Tuning an antibody against a DUF1127 protein

A glutamate stood out on one helix of the target, a charged residue beside a patch of leucines, valines and methionine. The target was a DUF1127 domain-containing protein from Rhodobacterales, and the binder was an antibody Fv. All structures and binding effects here were computed, not measured, and may be mistaken.

Target sequence: MTYANDIRSAAPASSASFGGLFKSLAERFARYKVYRETVLELSGLTDRDLADLGMSRASINAVAYEAAYGK

Starting antibody: VH: DVKLVESGGGLVKLGGSLKLSCAASGFKIRFLHMSWVRQTPEKRLELVATILAFIDDTYHPDTMKGRFTISRDNAKNTLYLQMSSLKSEDTALYYCARQKNINVPALAYWGQGTTLTVSS VL: DVVMTQTPLSLPVSLGDPASISCRSSQSLLDSDGDTQLHWYLQKPGQSPKLLIYKASNRASGVPDKFSGSGSGTDFTLKISRVEAEDQGVYFCSQSLDLSITFGGGTKLEIK

Co-folded model of the target and the binder:
């Protein structure tokens, strides 16, 4: 285990860990994508449009973060 | 500017299903919490469901759990309510409503409502 | 669930007189941000509900200053300084804590 099988050819437990890791990374990427798309959409609004939504240009990143990662 | 128009109501038999729609304009439906609120024949107002801004997380009161599903299509700017296993107490006028803004959950915008009648 | 109790259920008022409507909640409506999540709506005959007051005391857009909200914790009041015919309808209080929304039973205001 600790020799010829360094980070590369680990036993089935390592395979299960890789499967779990890929699922976790995919979920994190999906959340990040929501965050980035939300920032882009809100950044394209005028200051007045943002104010009508209860936001400011300074609050865009915080709102997008809450939308993607909060609750 | 903000306009909400409900549709899809009608007469449905006990145990039946129906899907309500709410066409929104003047804002992107993705940016704010959207709700379905019903008014019973006795004129009581009850929240049916809410879908959260930006993500599709939903809230349903315990009394509505399991039979009603709120959803939206951001490309069509349309909110939906899928109703199933309908009971006589579900007879009501169903409103689509929007929070005032992201920081104020008070329902500032309402449609005209669409009527559901559940018959035996 | 937060129970909202309104009194009176029916409120006949002479034209030009003041009116007052009470709303009581089964628990405090103060949220973690320090905001009071109590709102008032008017539903005129044949119309959808209209937001009058949000967060206990803030008038919604286009609402005349004859409408005022007050109260905190569990006890709230809507006041109308001079009732006119167009103020007739059913008034609802509502809470909005933690995505939960519940409404009072309504107060029907009529000119007598």
């Amino acid at each position: 285990m600790t020799y010829a099988n360094d980070i590369r050819s680990a036993a089935p437990a390592s395979s299960a860990s890789f499967g779990g890791l890929f699922k976790s990374l995919a979920e994190r990427f999906a959340r990040y994508k929501v965050y980035r798309e939300t920032v882009l959409e809100l950044s394209g609004l005028t200051d007045r449009d943002l104010a009508d939504l209860g936001m400011s240009r300074a609050s865009i990143n915080a709102v997008a973060y809450e939308a993607a990662y909060g609750k | 500017d903000v306009k909400l128009v409900e549709s899809g109501g009608g007469l449905v038999k006990l145990g039946g299903s129906l899907k309500l729609s709410c066409a929104a304009s003047g804002f992107k439906i993705r940016f704010l919490h959207m709700s379905w609120v019903r008014q019973t024949p006795e004129k009581r107002l009850e929240l049916v469901a809410t879908i959260l801004a930006f993500i599709d997380d939903t809230y349903h009161p315990d009394t509505m759990k399991g039979r009603f599903t709120i959803s939206r299509d951001n490309a069509k700017n349309t909110l939906y309510l899928q109703m199933s296993s309908l009971k006589s107490e579900d007879t009501a006028l169903y409103y689509c409503a929007r929070q005032k803004n992201i920081n104020v959950p008070a329902l500032a915008y309402w449609g005209q409502g669409t009527t559901l009648t559940v018959s035996s | 669930d937060v129970v909202m109790t309104q009194t009176p259920l029916s409120l006949p008022v002479s034209l030009g007189d003041p009116a007052s409507i009470s709303c009581r909640s089964s628990q405090s409506l103060l949220d973690s941000d320090g905001d009071t999540q109590l709102h008032w709506y008017l539903q005129k005959p044949g119309q959808s509900p209209k937001l009058l007051i949000y967060k206990a005391s803030n008038r919604a857009s286009g609402v005349p200053d004859k409408f005022s909200g007050s109260g905190s914790g569990t006890d709230f009041t809507l006041k109308i300084s001079r009732v006119e015919a167009e103020d007739q309808g059913v008034y609802f209080c509502s809470q909005s804590l933690d995505l939960s929304i519940t409404f009072g039973g309504g107060t029907k205001l009529e000119i007598k």

Numbering is sequential along each chain. In the starting baseline, heavy-chain R30 formed a salt bridge with that glutamate, target E41, and a hydrogen bond with target T38. Heavy-chain F31, L32 and F54 covered the hydrophobic patch, while heavy-chain N101, I102 and N103 held the target around L53, G54 and M55. No light-chain residue made a steady contact.

Heavy-chain K28H with F54M was predicted to bind far more weakly. In CDR-H1, K28 had only grazed target E41, whereas F54 in CDR-H2 had rested against target T38, L42, M55, V63 and A67. The mutant could not be placed reliably, so its contacts offered no explanation.

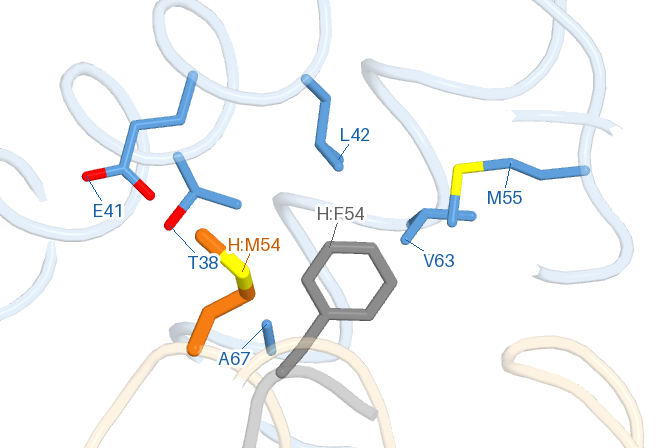
Heavy-chain F54M, with the old side chain gray, the new one orange and target residues, including T38, V63 and A67, blue. Only one of the repeated predictions is pictured each time, with dashes for its possible hydrogen bonds; the text goes by what most predictions agree on, which may be fewer bonds.

For heavy-chain L32M with F54Y, the predicted effect was negative. The changes put a more flexible side chain where leucine had touched target L53 and added a hydroxyl to a ring in largely nonpolar surroundings. Either might have cost something, but the binding geometry was uncertain.

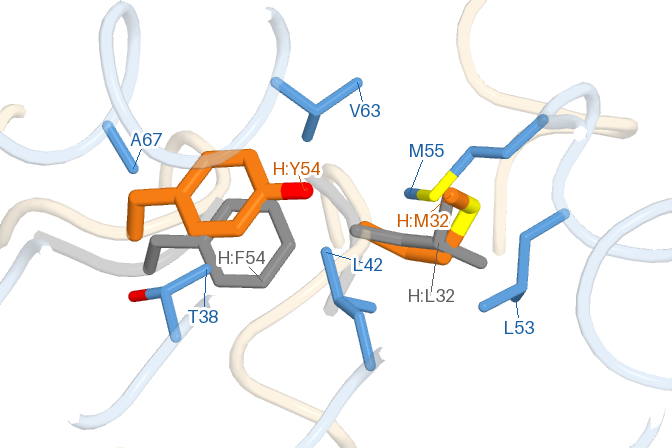
Heavy-chain F54Y and L32M near target L42, L53 and V63.

Heavy-chain L32Y with F54E was predicted to bind much worse, and no dependable pose emerged. Burying a charge near target V63 and A67 would probably be costly, although a bulky tyrosine beside target L53 could also have contributed.

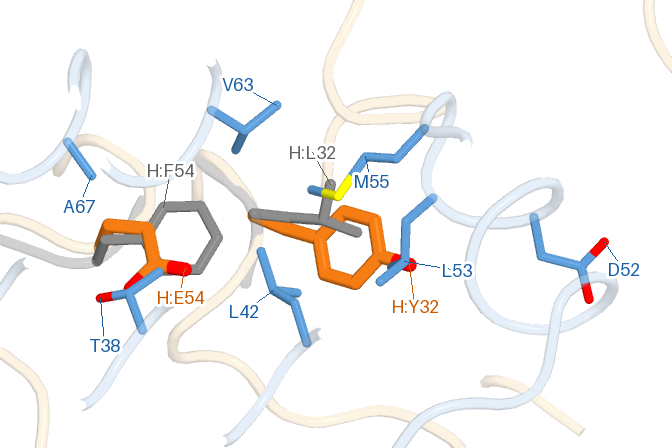
Heavy-chain F54E and L32Y overlaid on the earlier pose, near target L53, V63 and A67.

Three CDR-H1 changes, heavy-chain K28H, F31L and L32I, were predicted to tighten binding and became the baseline. Where lysine had hardly engaged, histidine hydrogen-bonded to target E41 and lay against both it and target L45. The smaller L31 kept target E41, L42 and L53 but gave up L45, and I32 still touched target L53. Histidine's flat, polar ring plausibly suited this boundary between charged and oily surface, though its contribution was not isolated.

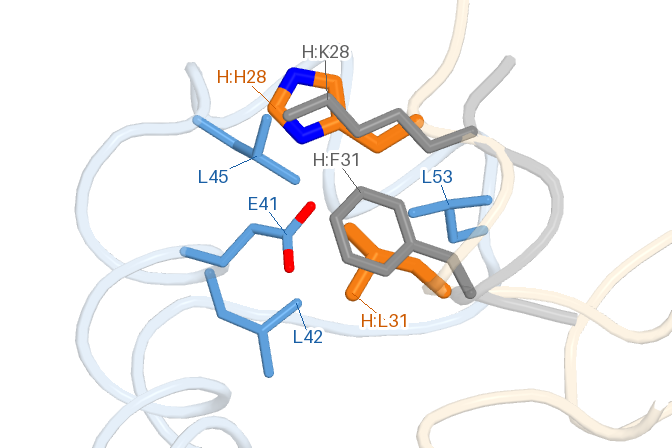
Heavy-chain F31L and K28H with target E41, L42, L45 and L53.

Heavy-chain H28F with N101R had a strongly negative predicted effect. Phenylalanine could not supply histidine's hydrogen bond to target E41, and arginine put a long, charged side chain where CDR-H3 had met target L53 and G54. Without a trustworthy pose, both remained suspects.

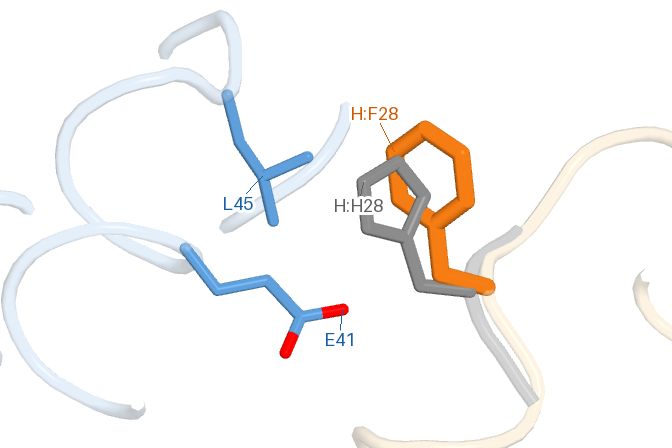
Heavy-chain H28F overlaid on the earlier pose, beside target E41 and L45.

The mutant carrying heavy-chain L31N and I102Y was predicted to bind worse. Asparagine gained a hydrogen bond to target E41 but lost the packing against target L42 and L53, and heavy-chain H28 left target L45. Tyrosine kept the backbone bond to target L53 and added a hydrogen bond to target E66. The new polar contacts apparently did not repay the lost hydrophobic ones.

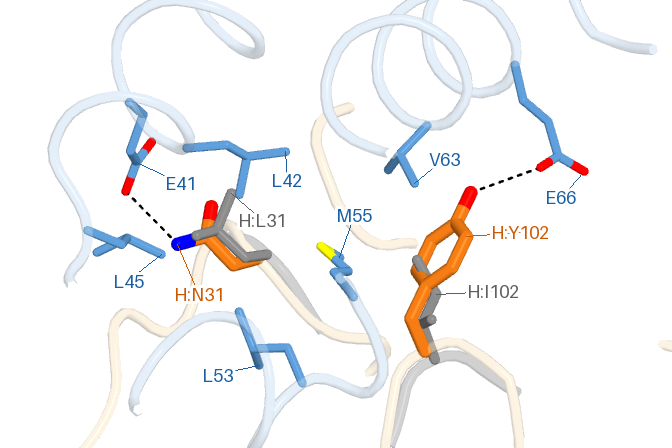
Heavy-chain L31N and I102Y with target E41, L42, L53 and E66.

Heavy-chain I55V with Q99E was predicted to bind better, and both changes joined the baseline. Valine in CDR-H2 touched target V34 just as isoleucine had, while position 99 in CDR-H3 made no lasting contact before or after. The contacts did not explain the gain.

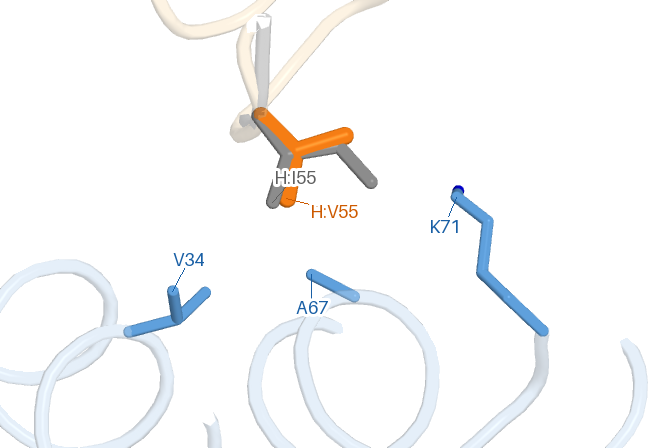
Heavy-chain I55V with target V34, A67 and K71.

Together, heavy-chain R30K, I32W and N101Y were predicted to weaken binding greatly. The pose was unresolved, leaving only chemical guesses. Lysine has fewer hydrogen-bond donors than arginine for spanning target T38 and E41, and two large aromatics may have crowded target L53.

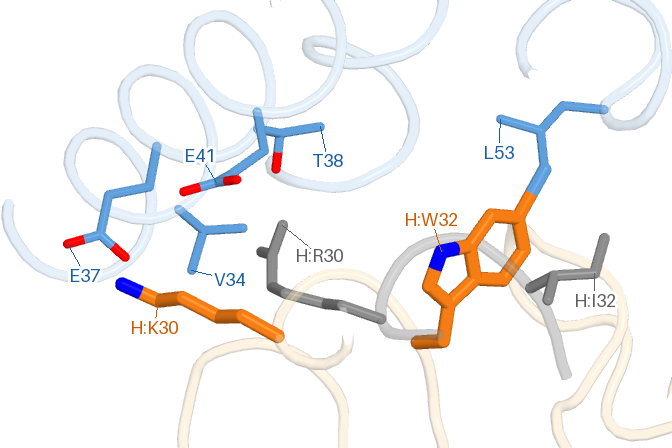
Heavy-chain R30K and I32W near target T38, E41 and L53.

Heavy-chain F27M, L31I and I102V gave a mutant predicted to bind far worse, with no reliable placement. F27 had made no steady contact, but L31 and I102 had both met target L53. Even modest differences in branching and length may have disturbed that fit.

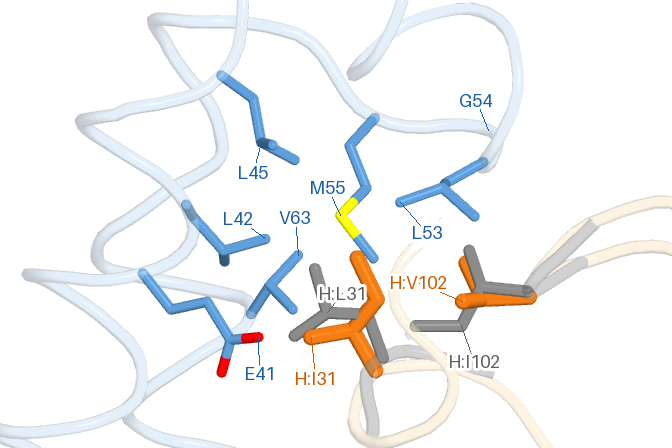
Heavy-chain L31I and I102V overlaid on the earlier pose, near target L42, L53 and M55.

With heavy-chain L31F and I102Y, the predicted effect was strongly negative. Phenylalanine regained target L45, and tyrosine reached target V63 and E66. However, hydrogen bonds vanished between heavy-chain H28 and target E41, heavy-chain R30 and target T38, and heavy-chain R98 and the backbone of target D52. The larger rings seemed to gain contact at their neighbors' expense.

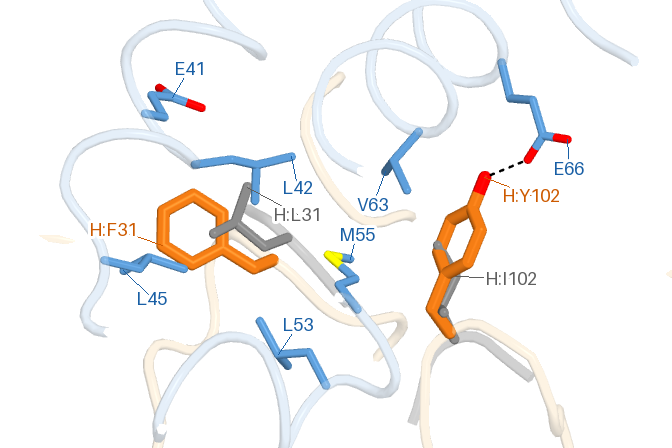
Heavy-chain L31F and I102Y with target E41, L45, V63 and E66.

Heavy-chain I32V with I102L was predicted to bind more weakly. The shorter valine only brushed target L53. Leucine preserved the backbone bond to that residue but lost isoleucine's packing against target G54 and M55, and heavy-chain R98 lost its bond to target D52. A looser hold on this stretch was the likely cause.

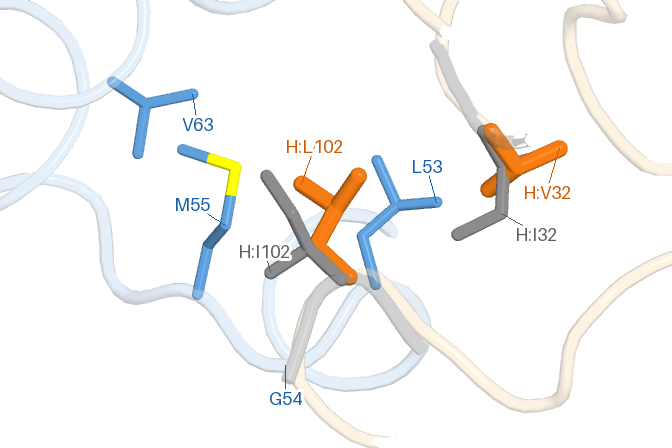
Heavy-chain I102L and I32V with target L53, G54 and M55.

Much weaker binding was predicted for heavy-chain I32E with N101V. Both original residues had leaned on target L53. A carboxylate would probably sit poorly by that leucine and the acidic target D52, but no convincing pose was available to check this.

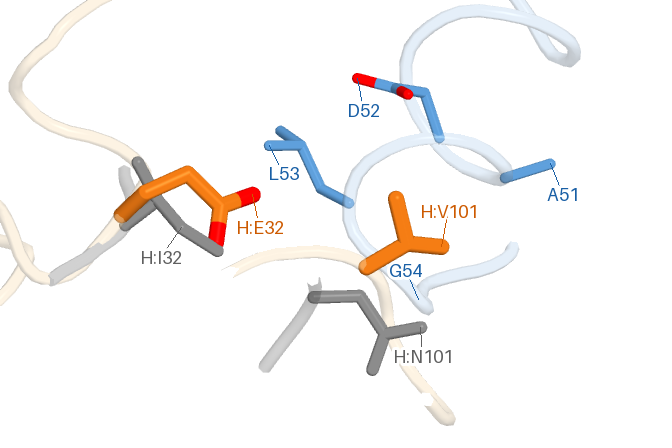
Heavy-chain N101V and I32E overlaid on the earlier pose, near target D52, L53 and G54.

Heavy-chain F27M with L31F was predicted to bind far worse. Position 27 still had no steady contact, and phenylalanine again added target L45. The pose shifted, and heavy-chain H28 and R30 lost their hydrogen bonds to target E41 and T38, respectively. Both mutants that restored F31 lost these bonds, suggesting that its ring fitted the revised loop poorly.

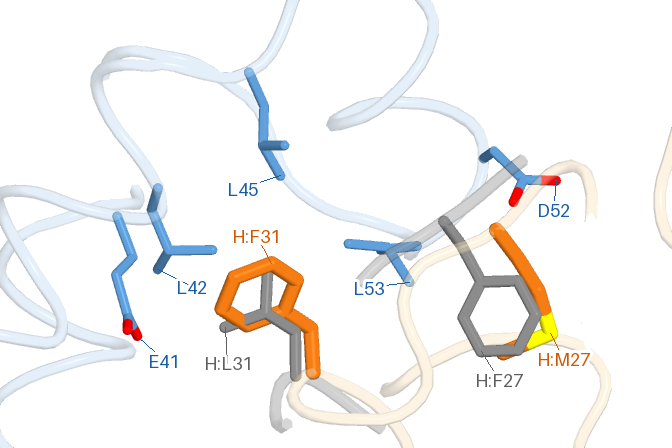
Heavy-chain L31F and F27M with target E41, L42, L45 and L53.

Pairing heavy-chain F54W with V55P had a large negative predicted effect. The old residues had covered target T38, V63, A67 and V34, and the new arrangement was uncertain. Tryptophan may have been too large, or proline may have distorted CDR-H2.

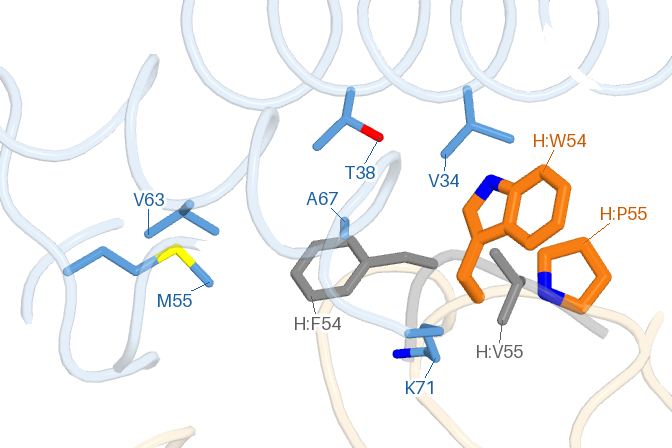
Heavy-chain F54W and V55P overlaid on the earlier pose, near target V34, T38, V63 and A67.

Heavy-chain L31V with K100R was predicted to bind much more weakly. Valine retained leucine's partners, target E41, L42 and L53, and arginine skimmed target D52 as lysine had. Heavy-chain R98 lost its bond to target D52 while some packing was gained elsewhere, so the contacts hardly explained so large a drop.

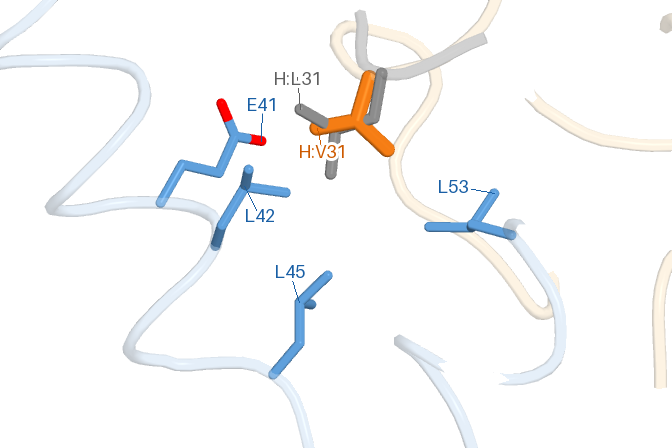
Heavy-chain L31V with target E41, L42, L45 and L53.

The prediction for heavy-chain V55G with I102L was far worse binding. Glycine, lacking a side chain, gave up target V34, while leucine kept target L53 and M55 but lost G54. Heavy-chain H28 and R98 also lost their hydrogen bonds to the target, suggesting that the disturbance spread across the interface.

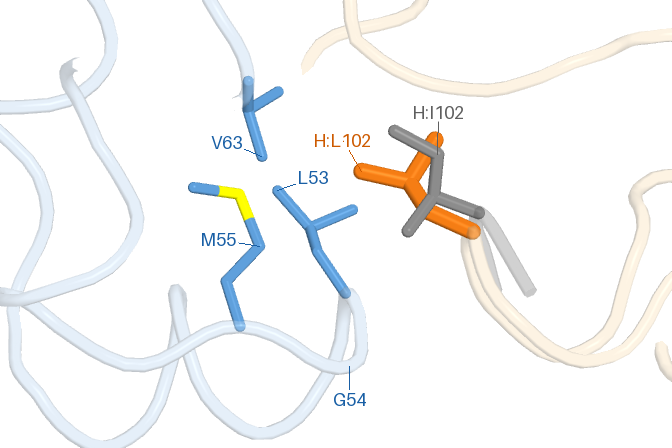
Heavy-chain I102L with target L53, G54, M55 and V63.

Heavy-chain F54M with D56N was predicted to bind more tightly and became the baseline. Methionine lay against target T38, V63 and A67, as phenylalanine had, and position 56 made no steady contact in either form. A flexible side chain may have settled better, or removing a nearby charge may have helped. F54M had fared badly alongside K28H in the starting antibody, so the surrounding sequence evidently mattered.

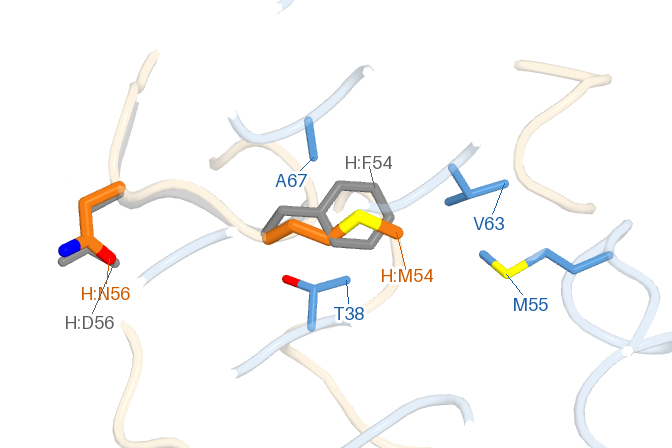
Heavy-chain F54M and D56N with target T38, M55, V63 and A67.

That mutant was the best overall, with a confidently modelled interface and far better predicted binding than the start. It carried heavy-chain K28H, F31L, L32I, F54M, I55V, D56N and Q99E, with no light-chain changes.

Final antibody: VH: DVKLVESGGGLVKLGGSLKLSCAASGFHIRLIHMSWVRQTPEKRLELVATILAMVNDTYHPDTMKGRFTISRDNAKNTLYLQMSSLKSEDTALYYCAREKNINVPALAYWGQGTTLTVSS VL: DVVMTQTPLSLPVSLGDPASISCRSSQSLLDSDGDTQLHWYLQKPGQSPKLLIYKASNRASGVPDKFSGSGSGTDFTLKISRVEAEDQGVYFCSQSLDLSITFGGGTKLEIK

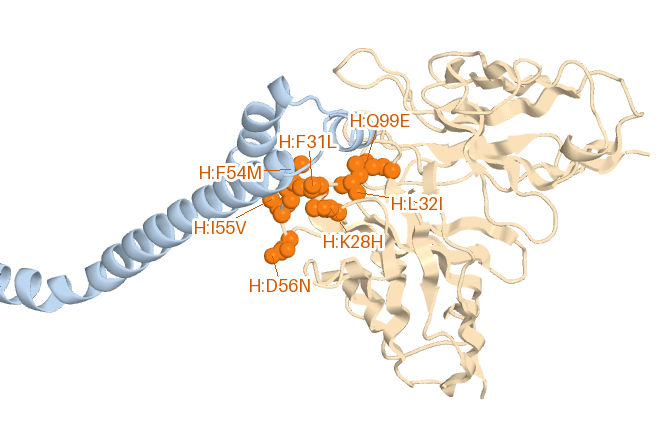
The final complex, with the target pale blue, the antibody pale orange and side chains that differ from the start as orange spheres.

Against this target, the predictions favored moderately sized hydrophobic side chains bordered by hydrogen bonds. Target E41 was best served by heavy-chain H28 and R30, a polar ring and a positive partner that also reached target T38. Heavy-chain L31 and I32 suited the target's leucine patch, and heavy-chain M54, with V55 and N56 beside it, suited the surface around target V63 and A67. Heavy-chain R98, I102 and N103 bonded to the target backbone from D52 to G54, with the compact heavy-chain N101 packed alongside.

The predictions disfavored mutants with acidic residues at heavy-chain 32 or 54, larger aromatics at the main packing positions, or any tested substitute for heavy-chain L31 or I102. Because changes always came in groups, these were patterns rather than single-residue rules. Extra packing did not pay when the existing hydrogen bonds to target T38, E41 or D52 were lost.